Side-chain replacements in a nanobody against an S1 motif domain

The target was the S1 motif domain of polyribonucleotide nucleotidyltransferase from Aquifex aeolicus.

Target sequence: GDVYEGKVVRVEPYGAFIEYAPGKVGLLHVSKMKERVKDARQKYKVGDVVKVKVVEIDEQGRPKFTDDV

Starting nanobody, numbered sequentially along the chain: EVQLLESGGGEVQPGGSLRLSCAASGFTLSSYFMSWYRQAPGKQREWVSTIYTEGSTNYAESVKGRFTISRDNAKNTLYLQMSSLRAEDTAVYYCARLSFYNSGPGVTLIPDVWGQGTLVTVKP

The two are predicted to dock like this:
């Protein structure tokens, strides 16, 4: 299905960017996290491996994720 | 001036080993995600491996367990240790520096500096 094991490559207060394939990056926004946090840096750091599921595709074709898998 | 220079390629028998080097100048190598790519004759360039700034690594499935990416920050040099080489590993190998490119609502991670490449030939 739509579940990936990705690597966190960048973290901003609003979310974590997940590399799910070489060079392909999607966003795990704080609003889509199973555990509510106000700042994604409280939960994720660059290098973390995380299972994510696609919840929508943006205008550029990039996936947006949830970590509720 | 930012440059990457690969070396260490050559001919090797199947099952053999080689270590590729990529000397970086004009920037601090450990401040960037660094990758190896390869291009076999008549094929598109394909990703091989990445080392991330915090030191973790990732590999293409076809090389996992046989290739190891590493770096020596004091020498500002990236390495690819290749073992158990096979005919399908024959290619020109390139090192690349990756950068984030902000594009509207998103971010992409793409090579922004390439080396000239070093040829690895695994004899049949």
């Amino acid at each position: 299905g739509d579940v990936y094991e990705g690597k966190v490559v960048r973290v901003e207060p609003y979310g974590a960017f997940i590399e799910y394939a070489p060079g392909k990056v999607g966003l795990l926004h704080v609003s889509k996290m199973k555990e509510r946090v106000k700042d994604a840096r409280q939960k994720y750091k660059v290098g973390d491996v995380v299972k994510v599921k696609v919840v929508e595709i943006d205008e550029q074709g990039r996936p947006k994720f949830t970590d509720d898998v | 001036e930012v440059q990457l220079l690969e070396s260490g390629g050559g001919e090797v028998q199947p099952g053999g080993s080689l270590r590729l080097s990529c000397a970086a100048s004009g920037f601090t190598l450990s401040s960037y995600f660094m990758s190896w790519y390869r291009q076999a004759p008549g094929k598109q360039r394909e990703w091989v491996s990445t080392i991330y700034t915090e030191g973790s690594t990732n590999y293409a499935e076809s090389v996992k367990g046989r290739f190891t990416i590493s770096r020596d920050n004091a020498k500002n040099t990236l390495y690819l240790q290749m073992s158990s080489l096979r005919a399908e590993d024959t290619a020109v190998y390139y090192c690349a520096r990756l950068s984030f490119y902000n594009s509207g609502p998103g971010v992409t991670l793409i090579p922004d500096v390439w080396g000239q490449g070093t040829l690895v030939t695994v004899k049949p």

All structures here were computed rather than measured, so every effect on binding should be read as a prediction.

The first candidate carried N102D in CDR3, where the asparagine formed a hydrogen bond with target R10. The replacement was predicted to improve binding, and this candidate became the baseline. D102 formed a salt bridge with R10, while binder F33 gained contact with target V46 and binder S103 gained a hydrogen bond to target R62. Aspartate probably suited the arginine because it added a complementary charge with almost no change in shape.

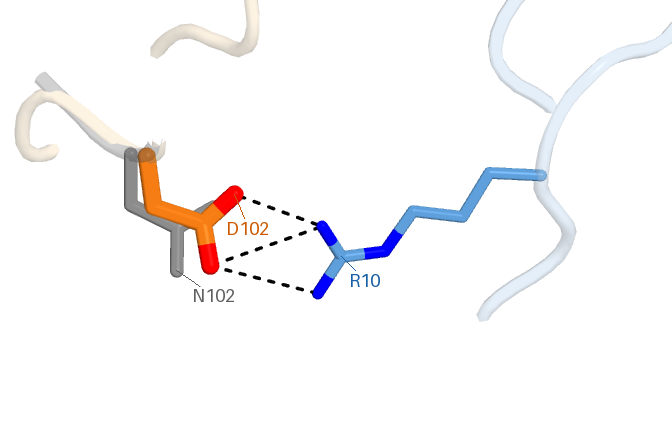
N102D beside target R10, with the old side chain in gray, the new one in orange and the target in blue. These views use one predicted model apiece and draw its polar contacts as dashes; the text goes by what most predictions agree on, which may be fewer bonds.

In CDR2, S56E replaced a serine that was hydrogen-bonded to target K7. Predicted affinity decreased sharply, and S56 was retained. The candidate could not be placed reliably on the target. Although glutamate can pair with lysine, it may have been too long for a space that suited a small hydroxyl side chain.

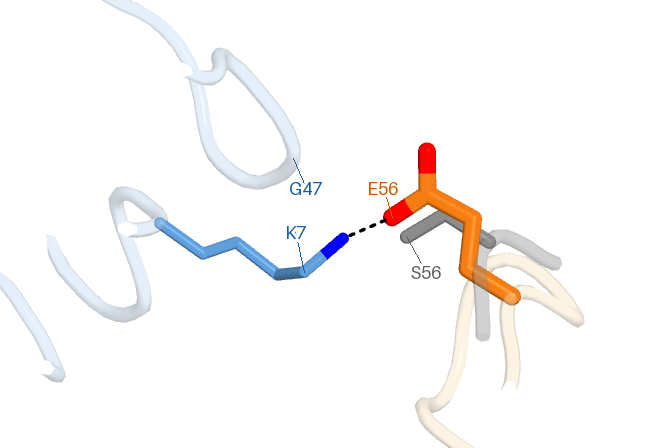
S56E with target K7 and G47.

The replacement S103E put glutamate in CDR3, in place of the serine hydrogen-bonded to target R62. Predicted affinity was essentially unchanged, and the baseline kept serine. E103 formed a salt bridge with R62, but the cost of desolvating and ordering a flexible, charged side chain may have offset the attraction.

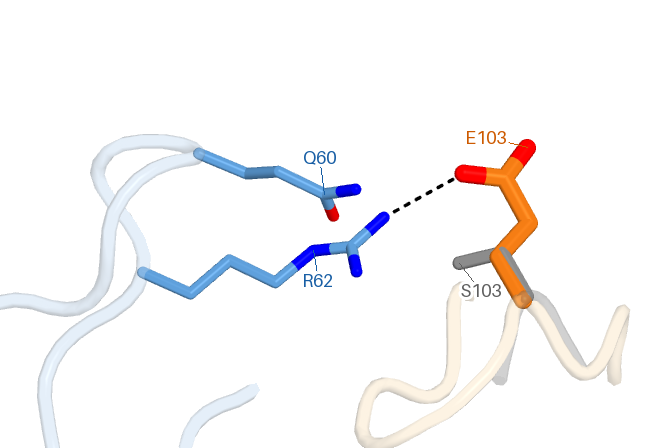
S103E with target Q60 and R62.

Y52 in CDR2 lay against target K7 and V9 and made a hydrogen bond to target E19. With Y52V, the nanobody was expected to be a much weaker binder, so the replacement was dropped. No dependable binding geometry emerged. Valine has neither the broad ring nor the hydroxyl of tyrosine, and probably could not maintain either kind of contact.

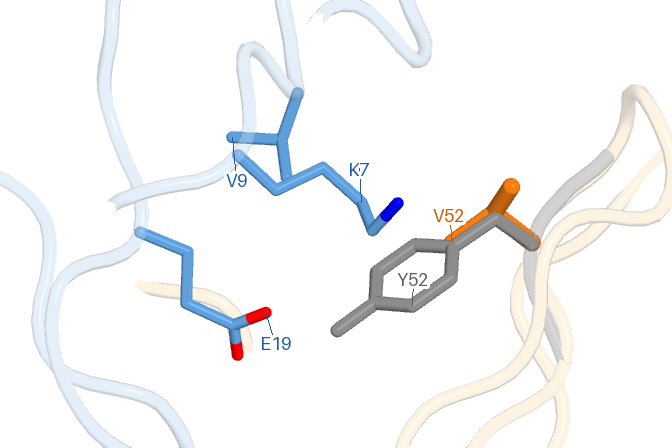
Y52V laid onto the baseline pose, with target K7, V9 and E19.

Another candidate, D102T, exchanged the CDR3 aspartate paired with target R10 for a neutral, branched residue. The modelled interface deteriorated, and D102 stayed. Threonine only grazed R10, and binder S103 now bonded to target R62 through a backbone hydrogen bond in place of the earlier one. Loss of the salt bridge was the likeliest cause.

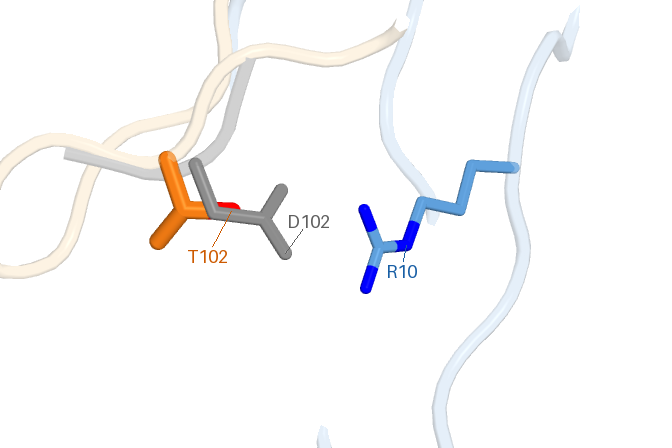
D102T beside target R10.

L109Y enlarged a CDR3 leucine that made only light contact with target E19, G23 and V25. This was computed to be strongly unfavorable and was not carried forward. The position of the nanobody became uncertain. Light contact need not mean spare room, and the rigid tyrosine ring may not have fitted where leucine did.

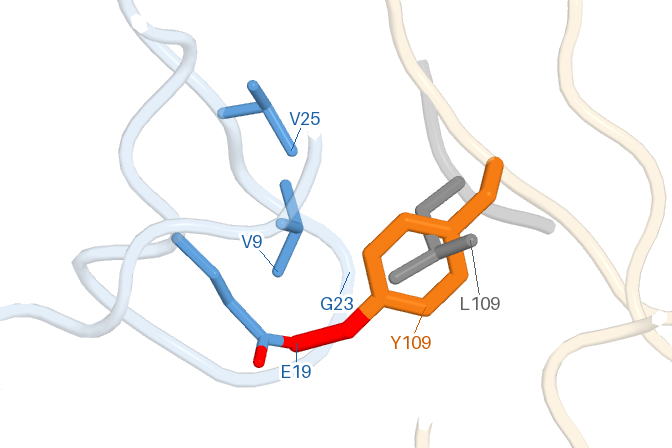
L109Y with target V9, E19, G23 and V25.

In CDR1, F33V shortened a side chain that rested on target V9 and V46. The replacement was predicted to impair binding severely, leaving the baseline as it was. There was no trustworthy complex to inspect, but a binder valine was plausibly too short to cover both hydrophobic target residues.

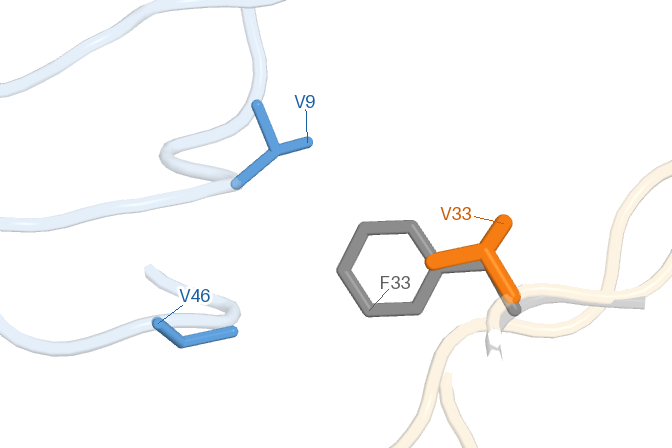
F33V with target V9 and V46.

S103I placed a hydrophobic side chain at the CDR3 position where serine bonded to target R62. Predicted affinity decreased, so serine was kept. Isoleucine made only marginal contact with the arginine. Since glutamate had been tolerated here, the position appeared to prefer a polar group able to interact with R62.

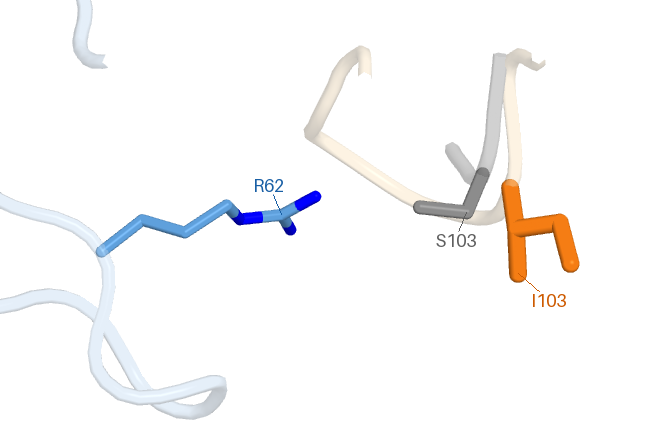
S103I beside target R62.

The ring of F100 in CDR3 packed against target V9 and R10, and F100E replaced it with a carboxylate. This candidate was expected to be a far weaker binder and was set aside. It adopted no well-defined pose. A possible charge pair with R10 apparently could not substitute for an aromatic surface, which can lie against both a valine and an arginine.

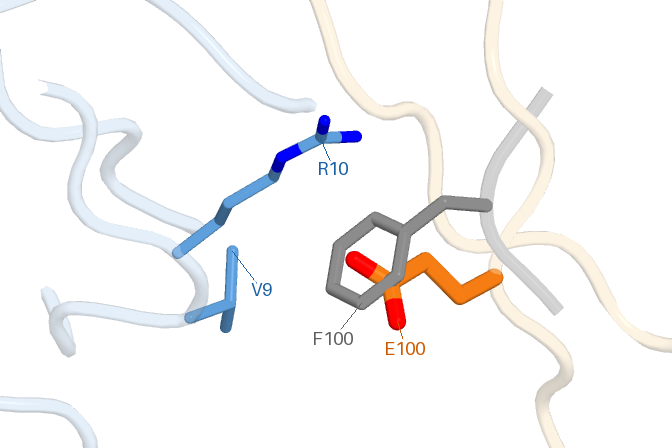
F100E with target V9 and R10.

With F33L, leucine took the place of the CDR1 phenylalanine that contacted target V9 and V46. The modelled interface deteriorated greatly, and F33 remained. The arrangement of the two proteins was again uncertain. Taken with F33V, this suggested that hydrophobicity alone was insufficient and that the reach or flatness of the ring mattered.

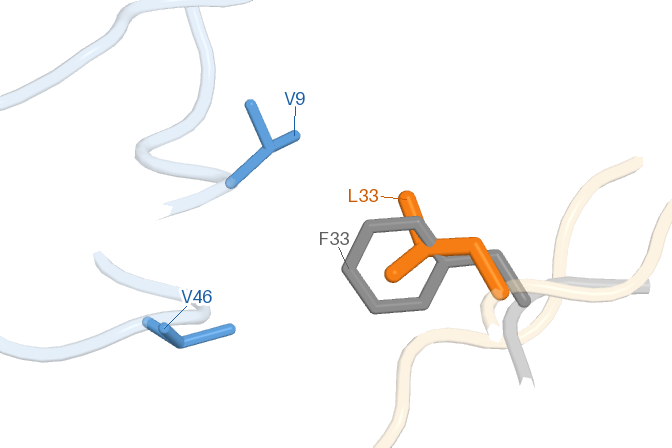
F33L with target V9 and V46.

E54L removed the charge from a CDR2 residue that sat against target G47. It was computed to be highly unfavorable and was discarded. No reliable contacts could be assigned to the leucine. The position may need a polar or acidic group, perhaps because it is partly exposed to water and lies near target K7.

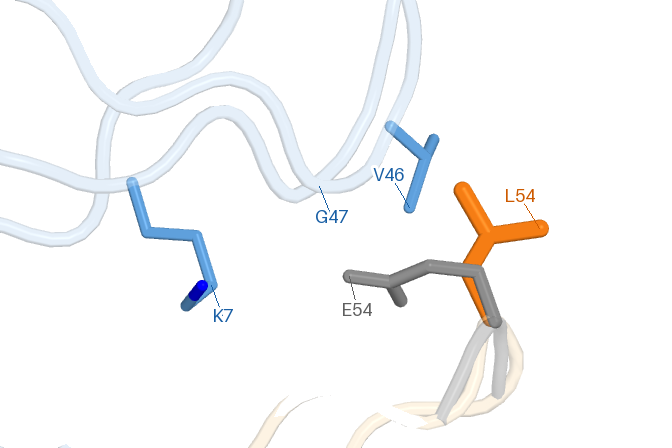
E54L laid onto the baseline pose, with target K7, V46 and G47.

The replacement P105H altered a CDR3 proline that had no consistent contact with the target. Predicted binding stayed about the same, and the baseline was unchanged. H105 packed against target Q60, but the hydrogen bond between binder S103 and target R62 disappeared. The gain and the loss may have cancelled.

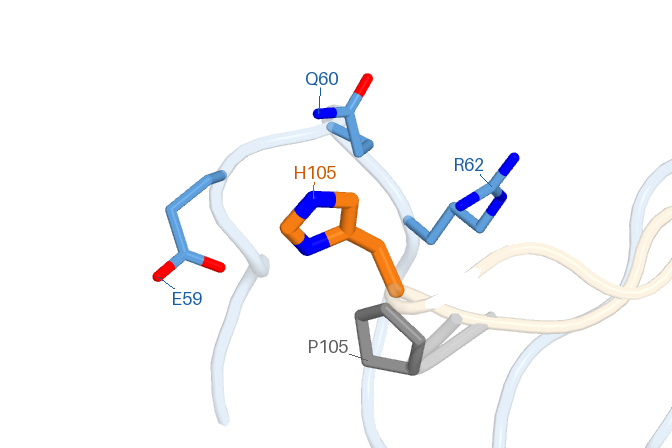
P105H with target E59, Q60 and R62.

D102H introduced an imidazole ring where the CDR3 aspartate formed its salt bridge with target R10. Predicted affinity decreased steeply, so aspartate was retained. The candidate had no convincing placement on the target. Like threonine, histidine lacks the negative charge, and its greater bulk could explain the larger penalty.

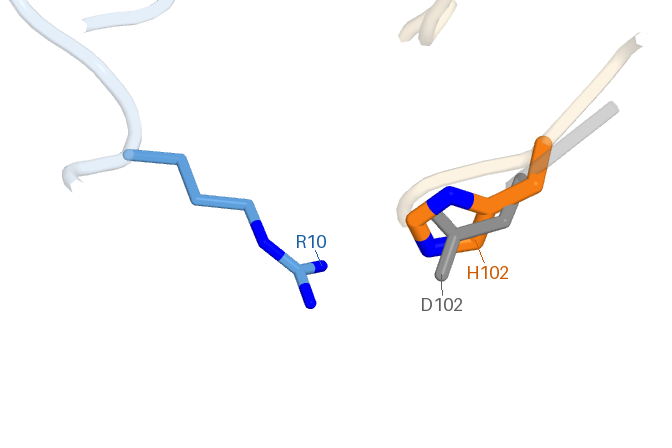
D102H beside target R10.

G106Q added a side chain to a CDR3 glycine that only brushed target R62. The change was computed to be roughly neutral and was not adopted. Q106 lay against R62, while binder S103 lost its hydrogen bond to that arginine. As with P105H, the loop seemed to trade one interaction for another.

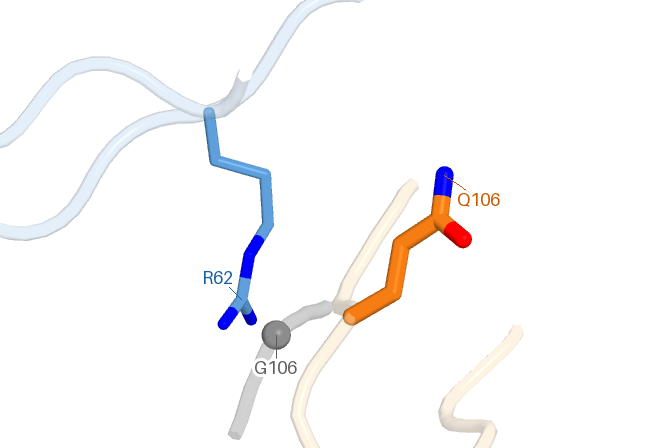
G106Q beside target R62.

In Y52W, a larger aromatic residue replaced the CDR2 tyrosine that contacted target K7 and V9 and bonded to target E19. This was predicted to impair binding greatly, and Y52 stayed. The modelled complex was too uncertain to interpret. Together with Y52V, the result suggested a need for both the dimensions of tyrosine and its hydroxyl, although neither candidate separated the two.

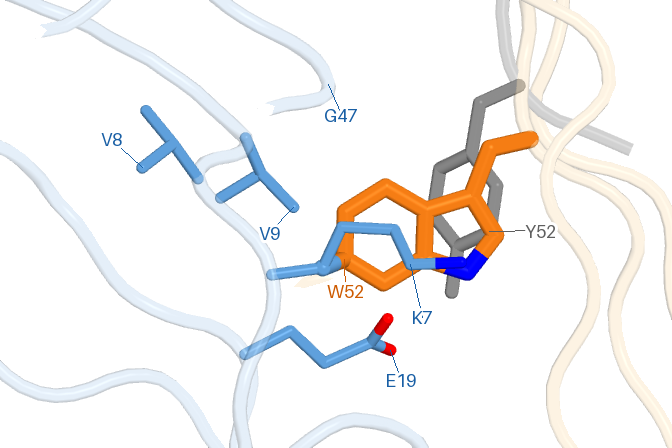
Y52W with target K7, V8, V9, E19 and G47.

E54D shortened the CDR2 glutamate lying against target G47 by one methylene group while preserving its charge. Predicted affinity increased, and the candidate, carrying both N102D and E54D, became the baseline. D54 touched target V46 and G47 only lightly, so direct contacts did not explain the gain. In view of E54L, a compact acid may have kept a useful charge while being easier to accommodate.

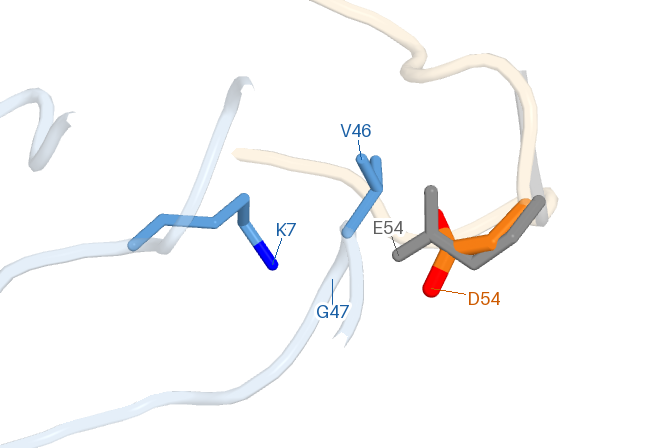
E54D with target K7, V46 and G47.

In this baseline, P105 of CDR3 rested against target Q60, and P105G removed its ring. The modelled interface improved, and the replacement was kept. G105 made no persistent target contact, but binder L109 now packed against target G23. Glycine permits backbone conformations that are difficult for proline or histidine, and this freedom may have let another part of the loop settle closer to the target.

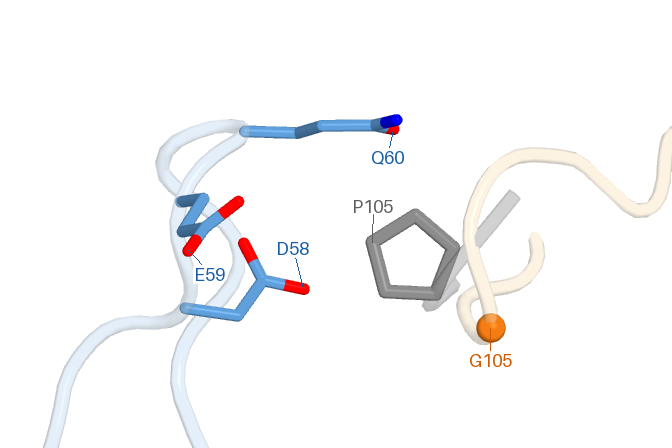
P105G with target D58, E59 and Q60.

The best design overall combined E54D, N102D and P105G. It was expected to be a much stronger binder than the starting nanobody, although its interface was predicted with only moderate confidence.

Final sequence: EVQLLESGGGEVQPGGSLRLSCAASGFTLSSYFMSWYRQAPGKQREWVSTIYTDGSTNYAESVKGRFTISRDNAKNTLYLQMSSLRAEDTAVYYCARLSFYDSGGGVTLIPDVWGQGTLVTVKP

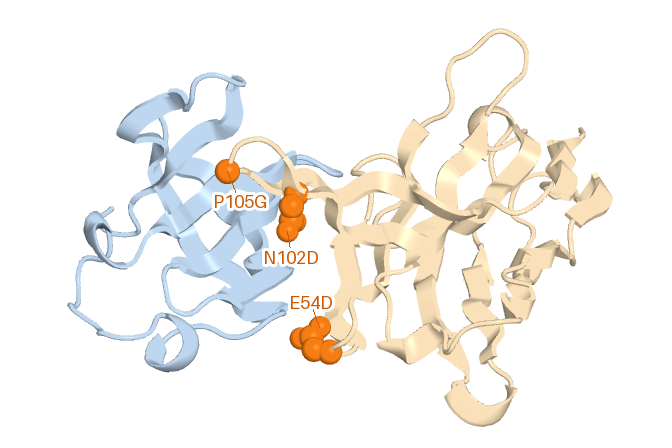
The final complex, with the target in pale blue, the binder in pale orange and the side chains that differ from the start as orange spheres.

The predictions favored a binder that gathered aromatic side chains around target V9. Binder F33 covered target V9 and V46, binder F100 lay against target V9 and R10, and binder Y52 combined packing on target K7 and V9 with a hydrogen bond to target E19. Every replacement tried at these positions carried a large predicted penalty. Framework W47 and CDR3 V107 added contacts with target P22 and F17, respectively, but were never varied.

Around these rings, the predictions favored short polar side chains on the binder: aspartate at 102 to pair with target R10, serine at 56 to bond with target K7, and aspartate at 54 near target V46 and G47. Binder position 103 accepted serine or glutamate beside target R62, and in the final design its serine reached R62 through a backbone hydrogen bond. Elsewhere in CDR3, glycine was preferred at 105 and leucine at 109, where it packed against target G23 and shared a hydrogen bond with it between the two backbones.

The changes to avoid, according to these predictions, were removing or resizing the binder's central aromatic rings, placing hydrophobic residues at 54 or 103, giving up the charge at 102, and enlarging 56 or 109. A basic residue on the target did not by itself justify a glutamate on the binder, and an added contact brought no predicted benefit when a neighboring hydrogen bond was lost with it.